Biochemist: The target is a pyridoxamine 5'-phosphate oxidase family protein from Actinomycetota: MSIAVELSDLPDTLAPYPWGYLVTVGPDLRAHVLAVPTRFLGGTFLFEAGRSTRANAAARPEVTLVFPPIEPHGYSLLVDGSAVVHDAHIEVRPSTAVLHRPAITASE

The starting minibinder is: SIRVSVDPARPNTAEFDVDLSRPGRAVVTLPDGSVHIRTVDAERRAILMERILDGRRSTVVLALDSSGRMRPAPLDD

The predicted pose of the binder on its target:
């Protein structure tokens, strides 16, 4: 289940998400997932990132951020954006955002 | 396959190097007590990403699509 989020609502929508994952894709079916504190300021995300993550983002600027829910059965916030790579960090400009919750079969 | 690394200068972060073509699983516990689990489903070219904190589990599956982006995917096997 996915619920669209307006970009103007991102600051408020991000408030309960203290952590996120920056997902970047490299060659040869390789990807890097970087777990980082959430930092959204001035309409963009900012991450300190290592060499592999920066190389992936420079070659493929279309990246995905995943913010897992705090509460059980809650929504993840997924943000697609475009990366700009700097010397020691990456700036991600969001383009779309959705709240997403996969179907889960209860077993308790 | 998955390799995990933790930078001592950034102890509350973790980096996962994922080969989506080979099965794999990695688990790391960060200093805040959260447990981060990554599992590769090589048939779907997907990664299952789980976090457990204070008994609460969150789950997202991302699969590599034909355009080279990671997109949400079902939890099914």
């Amino acid at each position: 289940m996915s619920i669209a989020v307006e970009l103007s609502d991102l600051p408020d929508t991000l408030a309960p998400y203290p952590w996120g994952y920056l997902v970047t894709v490299g060659p040869d079916l390789r990807a890097h997932v970087l777990a980082v504190p959430t930092r959204f300021l001035g309409g963009t995300f900012l991450f300190e990132a290592g060499r592999s993550t920066r190389a992936n983002a420079a070659a493929r600027p279309e990246v995905t951020l995943v913010f897992p829910p705090i509460e059980p059965h809650g929504y993840s916030l997924l943000v697609d954006g475009s990366a700009v790579v700097h010397d020691a960090h990456i700036e991600v400009r969001p383009s779309t955002a959705v709240l997403h919750r996969p179907a889960i079969t209860a077993s308790e | 396959s998955i390799r995990v690394s933790v930078d001592p200068a950034r102890p509350n972060t973790a980096e996962f190097d994922v080969d989506l073509s080979r099965p794999g699983r990695a688990v790391v516990t960060l200093p805040d007590g959260s447990v981060h689990i990554r599992t590769v489903d090589a048939e779907r070219r997907a990664i299952l990403m789980e976090r457990i904190l204070d008994g609460r589990r969150s789950t997202v599956v991302l699969a590599l699509d034909s355009s080279g982006r990671m997109r949400p995917a079902p939890l099914d096997d």

Structural biologist: All the structures and binding changes here are computational predictions, not measurements.

Biochemist: Binder Met49 rests against target Tyr21, Val33 and Val66, and binder Arg56 against target Ile70. Is M49E/R56V likely to harm binding?

Structural biologist: No, it is likely neutral, so the starting design remains our reference, the best so far. Glu49 only grazes the hydrophobic patch, and Val56 meets target His73. Methionine's packing may be dispensable, though the paired edit could mask a cost.

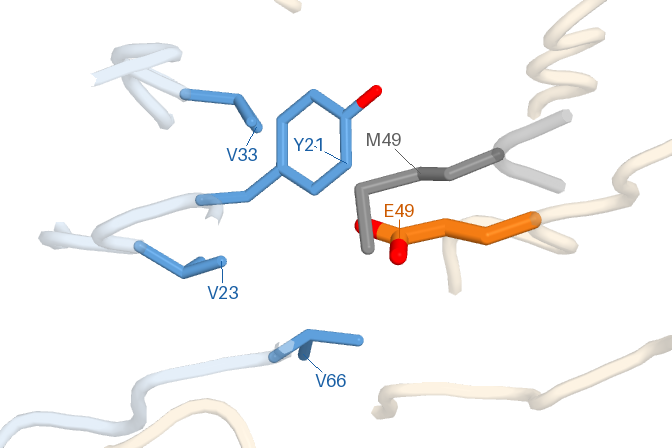
M49E beside target Tyr21, Val33 and Val66, with the old side chain gray, the new one orange and target residues blue. These views use one predicted model apiece and draw its polar contacts as dashes; a bond that most other predictions lack is treated as absent in the text.

Biochemist: Binder Arg10 brushes target Glu48 and Gly50, while binder Leu62 and Leu64 cover target Val66 and Val25. Is R10K/L62P/L64F a weaker or stronger partner?

Structural biologist: Much weaker, it appears, with no reliable bound structure predicted. Proline lacks the backbone NH used in strand pairing, so L62P is my suspect, although the bulkier Phe64 could also interfere.

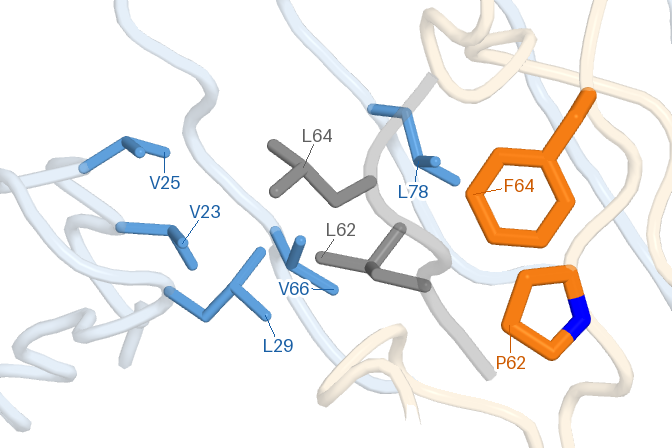
L62P/L64F overlaid on the reference pose, near target Val23, Val25 and Val66.

Biochemist: R10H/I47Q changes that same loop arginine and binder Ile47, a strand residue just reaching target Val33. Tell me what it does to affinity.

Structural biologist: It lowers predicted affinity sharply, leaving the binder's placement uncertain. Polar glutamine may suit that hydrophobic spot poorly, but such faint original contacts don't explain the size of the loss.

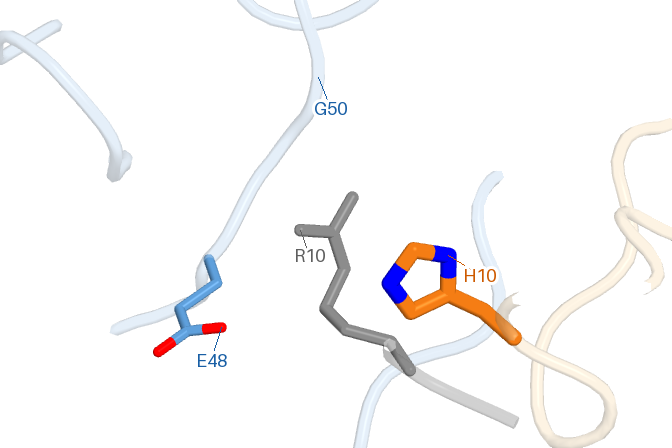
R10H with target Glu48 and Gly50.

Biochemist: Binder Leu20 and Arg45 both lean on target Leu29, with Leu20 also making a backbone hydrogen bond to it. In the model, does L20F/R45F tighten or loosen the complex?

Structural biologist: It loosens the modelled complex greatly, and no convincing arrangement emerges. Two rigid rings may crowd the space around target Leu29.

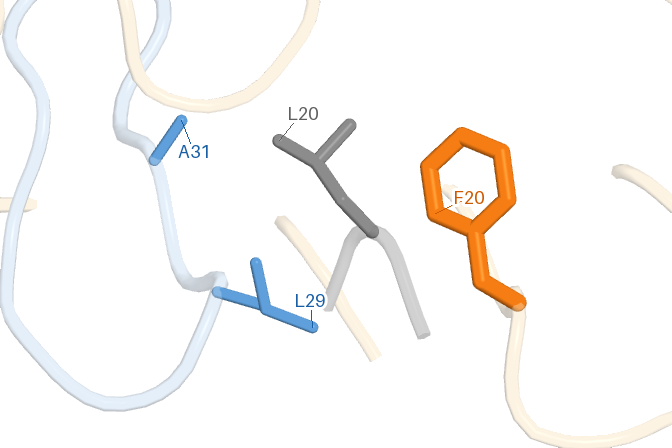
L20F superimposed on the reference pose, beside target Leu29 and Ala31.

Biochemist: Binder Thr13 skims target Trp19, Ala35 and Pro37. Binder Asp17 forms a salt bridge with target Arg30 and touches His32. Would T13S/D17E be worth keeping?

Structural biologist: Not especially; predicted binding barely changes, so the reference stands. Ser13 contacts target Val36, and Glu17 keeps both of the aspartate's partners, presumably because the longer side chain offers the same charge.

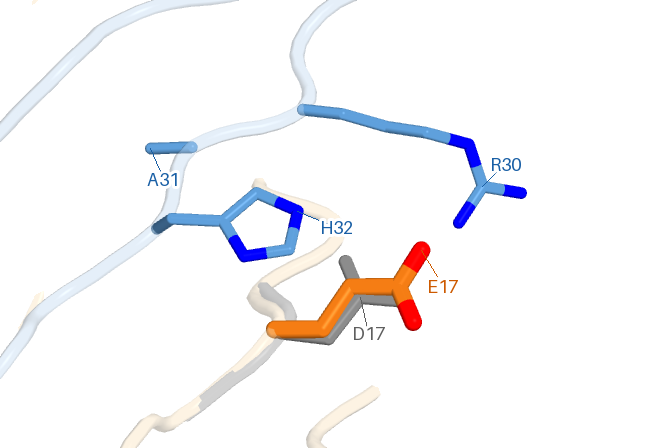
D17E with target Arg30, Ala31 and His32.

Biochemist: M49A/R71Y replaces the binder methionine lying on target Tyr21, Val33 and Val66, and binder Arg71, which pairs with target Asp80. Is that likely to be harmful?

Structural biologist: No, likely very beneficial, and this variant becomes the reference. Ala49 still touches target Tyr21, while Tyr71 lies against target Thr64 and Asp80 and hydrogen-bonds to the latter. Elsewhere, binder Arg51 gains target Trp19, though binder Ala14 loses its backbone bond to target Ala35. A smaller residue 49 may let the sheet settle differently while the ring adds packing, but neither edit can take sole credit.

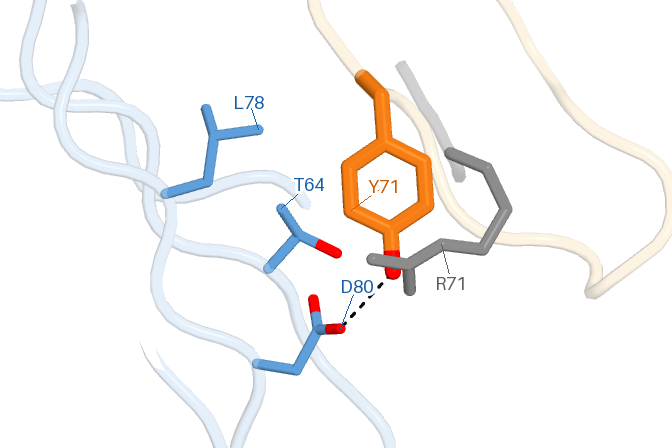
R71Y with target Thr64, Leu78 and Asp80.

Biochemist: In this reference, binder Asn12 has no lasting target contact, and binder His36 hardly reaches target Ala35. Is N12D/H36P a weaker or stronger partner?

Structural biologist: Far weaker in the prediction, with no dependable docking. Proline could disrupt the binder's own strand, and the added charge may carry a separate cost.

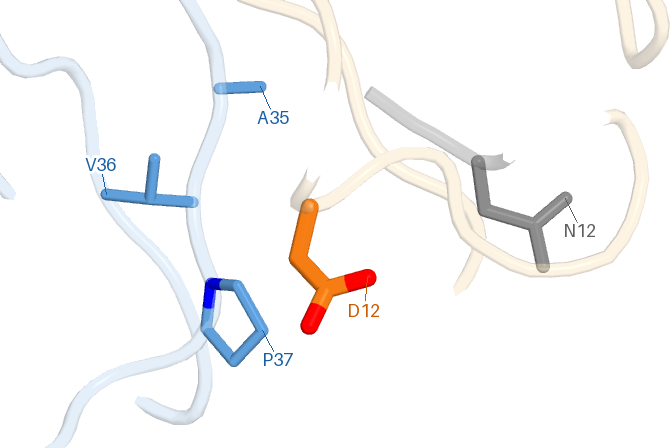
N12D placed on the reference pose, near target Ala35, Val36 and Pro37.

Biochemist: Binder Val18 pairs its backbone with target Ala31, and binder Tyr71 sits on target Thr64 and Asp80. What does V18L/Y71L do to affinity?

Structural biologist: Computed affinity drops steeply, and the new contacts can't be read reliably. Leucine favors strands less than beta-branched valine does, and it cannot make tyrosine's side-chain hydrogen bond. Either might matter.

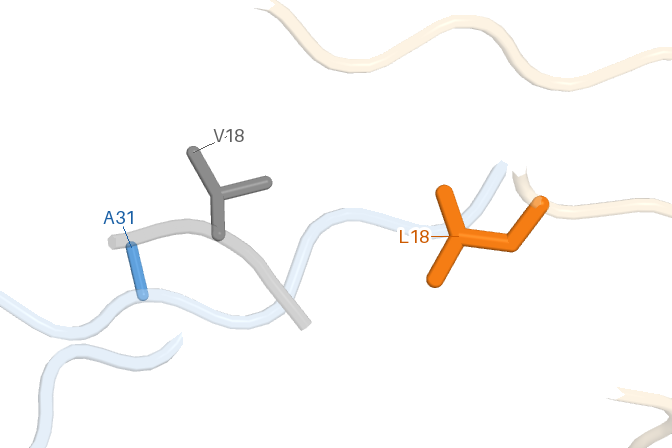
V18L overlaid on the reference pose at target Ala31.

Biochemist: Binder Ser34 has no regular target partner, whereas binder Met70 covers target Val23 and Val25. Does S34I/M70L/Y71R, which also changes the tyrosine facing target Asp80, tighten or loosen the complex?

Structural biologist: It loosens it severely in the model, which finds no settled binding mode. With no new contacts to inspect, I can't assign the loss among the three edits.

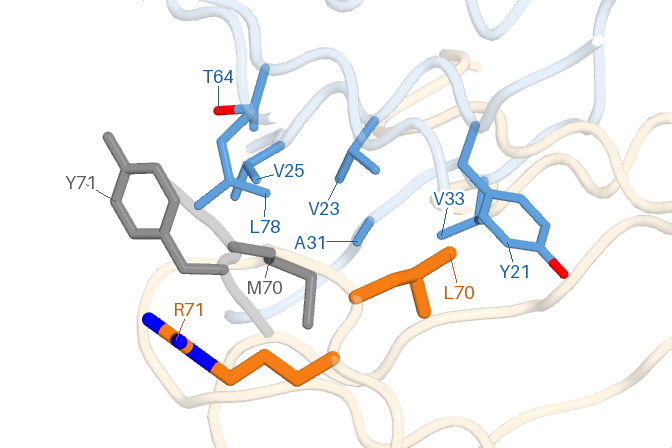
M70L/Y71R laid over the reference pose, with target Val23, Val25, Thr64 and Leu78.

Biochemist: Binder Arg69 touches target Glu62 and forms a salt bridge with target Asp80, the partner of binder Tyr71. If adopted, would R69S/Y71R be worth keeping?

Structural biologist: No, expected binding declines heavily, without a trustworthy pose. Serine cannot replace that salt bridge, and an arginine at 71 apparently doesn't compensate.

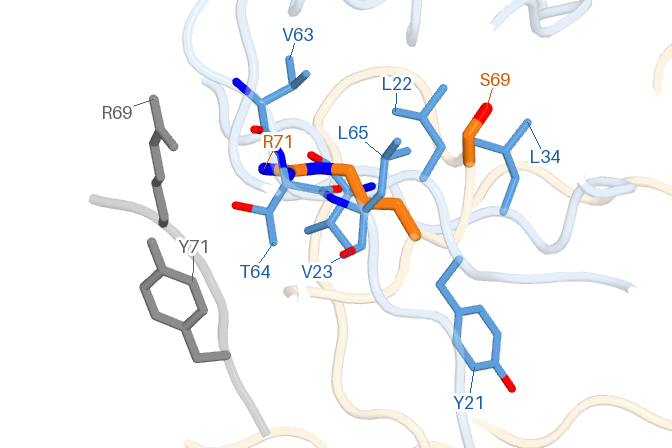
R69S/Y71R on the reference pose, with target Tyr21, Val23 and Thr64.

Biochemist: Binder Asp17 still pairs with target Arg30, and binder Leu62 rests on target Val66. Is D17N/L62R likely to hurt binding?

Structural biologist: Yes, likely a great deal; the complex is left ill-defined. Asparagine gives up the negative charge, while arginine brings a charge to a hydrophobic contact. Both are plausible causes.

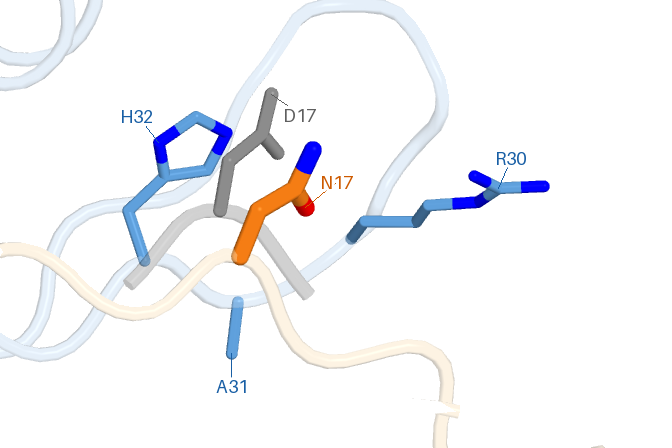
D17N beside target Arg30, Ala31 and His32.

Biochemist: Neither Asn12 nor the terminal Asp77 of the binder touches the target consistently. Does N12D/D77Q make a weaker or stronger partner?

Structural biologist: A much weaker one, the model suggests. Asp12 meets target Pro37, Gln77 grazes target Thr105 and Ser107, and binder Thr13 shifts from target Leu34 to Val36. These small changes don't explain the loss, although N12D now features in two poor variants.

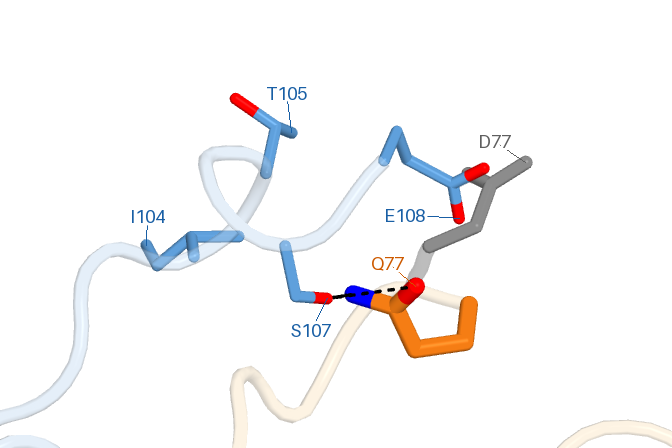
D77Q near target Ile104, Thr105, Ser107 and Glu108.

Biochemist: Take binder His36, at the fringe of target Ala35, and binder Tyr71, on target Thr64 and Asp80. Tell me what H36P/Y71R does to affinity.

Structural biologist: It lowers modelled affinity greatly. Arg71 recovers its salt bridge to target Asp80, but Pro36 has no stable contact, and binder Glu15, Ser58 and Pro72 each lose some packing. Such scattered losses could reflect proline distorting the sheet, though that edit isn't isolated.

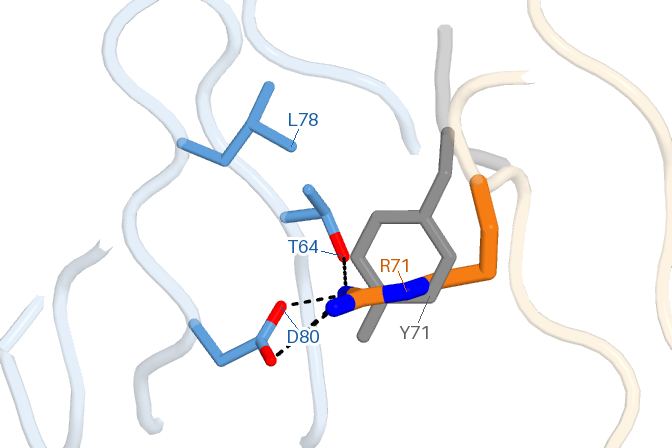
Y71R with target Thr64, Leu78 and Asp80.

Biochemist: Binder Arg10 lies on target Glu48, near the like charge of target Arg54. Binder Glu15 hydrogen-bonds to target Thr53 and the Gly50 backbone, and binder Phe16 pairs its backbone with target Val33. Does R10M/E15I/F16V tighten or loosen the complex?

Structural biologist: The computed complex loosens drastically and has no clear geometry. Isoleucine cannot supply glutamate's hydrogen bonds, a reasonable explanation, though losing the phenylalanine ring may contribute.

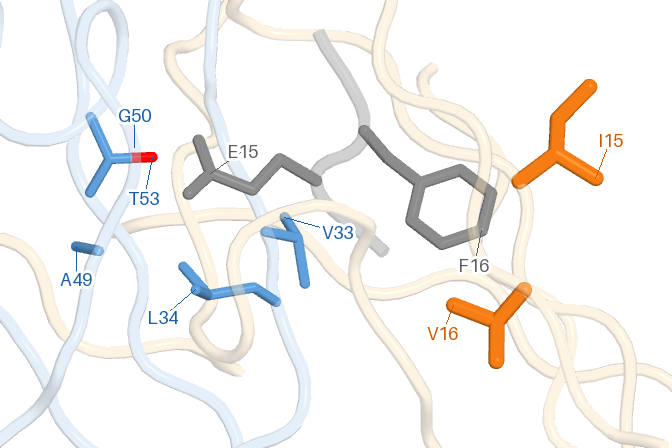
E15I/F16V superimposed on the reference pose, with target Val33, Leu34, Gly50 and Thr53.

Biochemist: Binder Arg38 lightly touches target Tyr21 and Val33 through Ala35, binder Met70 covers target Val23 and Val25, and binder Asp77 has no steady partner. Would R38L/M70L/D77Q be worth keeping?

Structural biologist: Yes, predicted binding improves, and all three edits enter the reference. Leu38 sits against target Val33, Leu70 keeps both valines, and Gln77 stays unengaged. Binder Ala14 regains its backbone bond to target Ala35, and binder Phe16 packs against target Val33, although binder Asp17 loses its salt bridge. Leucine probably suits this hydrophobic patch better than arginine, but the gain belongs to the combination.

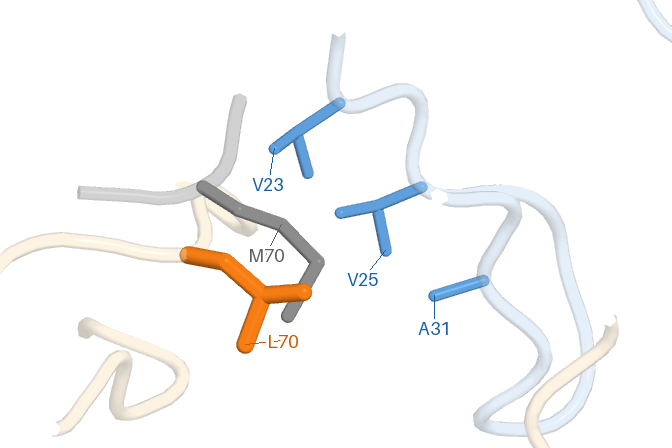
M70L with target Val23, Val25 and Ala31.

Biochemist: Binder Ala14 now has that backbone bond, and binder Asp76 hydrogen-bonds to target Thr105. Is A14L/D76G likely to be harmful?

Structural biologist: Yes, likely harmful. Leu14 preserves the backbone bond, but Gly76 lets go of the target. The lost hydrogen bond and a floppier tail may be responsible, though leucine's bulk could also count.

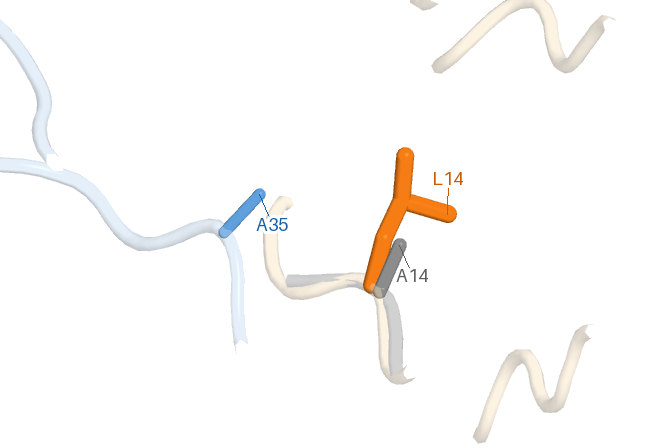
A14L beside target Ala35.

Biochemist: Binder Arg10 now contacts target Glu48 and Ala49, still near Arg54, while binder Tyr71 rests on target Leu78 and His100. Is R10F/Y71R a weaker or stronger partner?

Structural biologist: Apparently neither; the prediction is about level, and the reference stays. Phe10 lies along target Glu48, Ala49 and Gly50, and Arg71 bridges to target Asp80. Relieving charge repulsion might offset lost tyrosine packing, or both edits may be neutral. Either way, the earlier losses can't simply be blamed on Y71R.

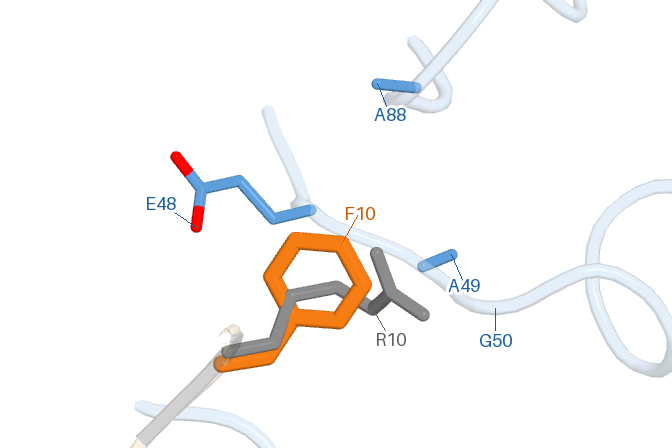
R10F with target Glu48, Ala49 and Gly50.

Biochemist: Binder Phe16 holds target Val33 through backbone pairing and packing. Binder Ile47 and Arg57 only brush target Val33 and Ile70, respectively. What does F16M/I47P/R57E do to affinity?

Structural biologist: Predicted affinity falls a long way, and no credible pose remains. A strand proline is again suspect, alongside the lost ring and the charge reversal.

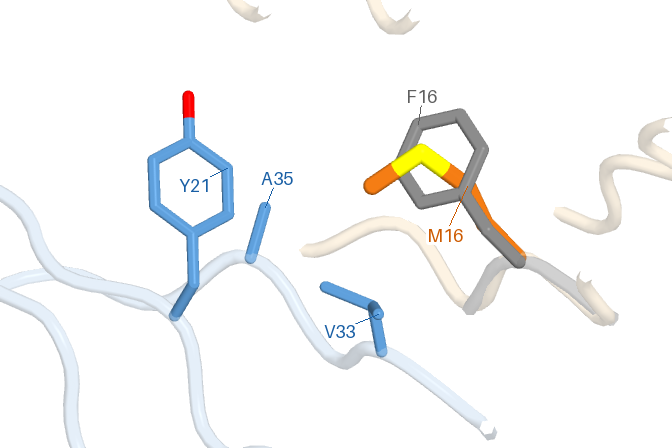
F16M with target Tyr21, Val33 and Ala35.

Biochemist: Which design comes out best overall?

Structural biologist: The one carrying R38L/M49A/M70L/R71Y/D77Q, with a confidently modelled interface and far better predicted binding than the start: SIRVSVDPARPNTAEFDVDLSRPGRAVVTLPDGSVHILTVDAERRAILAERILDGRRSTVVLALDSSGRLYPAPLDQ

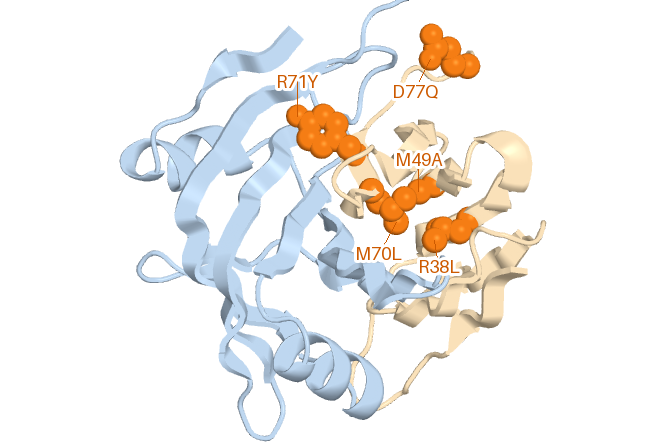
The whole final complex, with the target pale blue, the binder pale orange and side chains that differ from the start as orange spheres.

Biochemist: So what does this target want from a binder?

Structural biologist: The predictions favor an extended backbone pairing, with binder Ala14, Phe16, Val18 and Leu20 bonded to target Ala35, Val33, Ala31 and Leu29. Beside it they favor compact nonpolar side chains: binder Leu38 on target Val33, Ala49 on target Tyr21, Leu62 on target Val66, and Leu70 on target Val23 and Val25. Binder Tyr71 and Pro72 cover target Leu78 and His100, although arginine serves at 71 when accompanied by Phe10.

Polar contacts complete the modelled interface. Binder Glu15 hydrogen-bonds to target Gly50 and Thr53, binder Arg69 pairs with target Asp80, and binder Asp76 reaches target Thr105.

The predictions argue against removing those polar groups, putting proline in strands, introducing charge at binder positions 12 or 62, or crowding target Leu29 with aromatic rings. Since every variant combines edits, each preference for a single position remains an inference.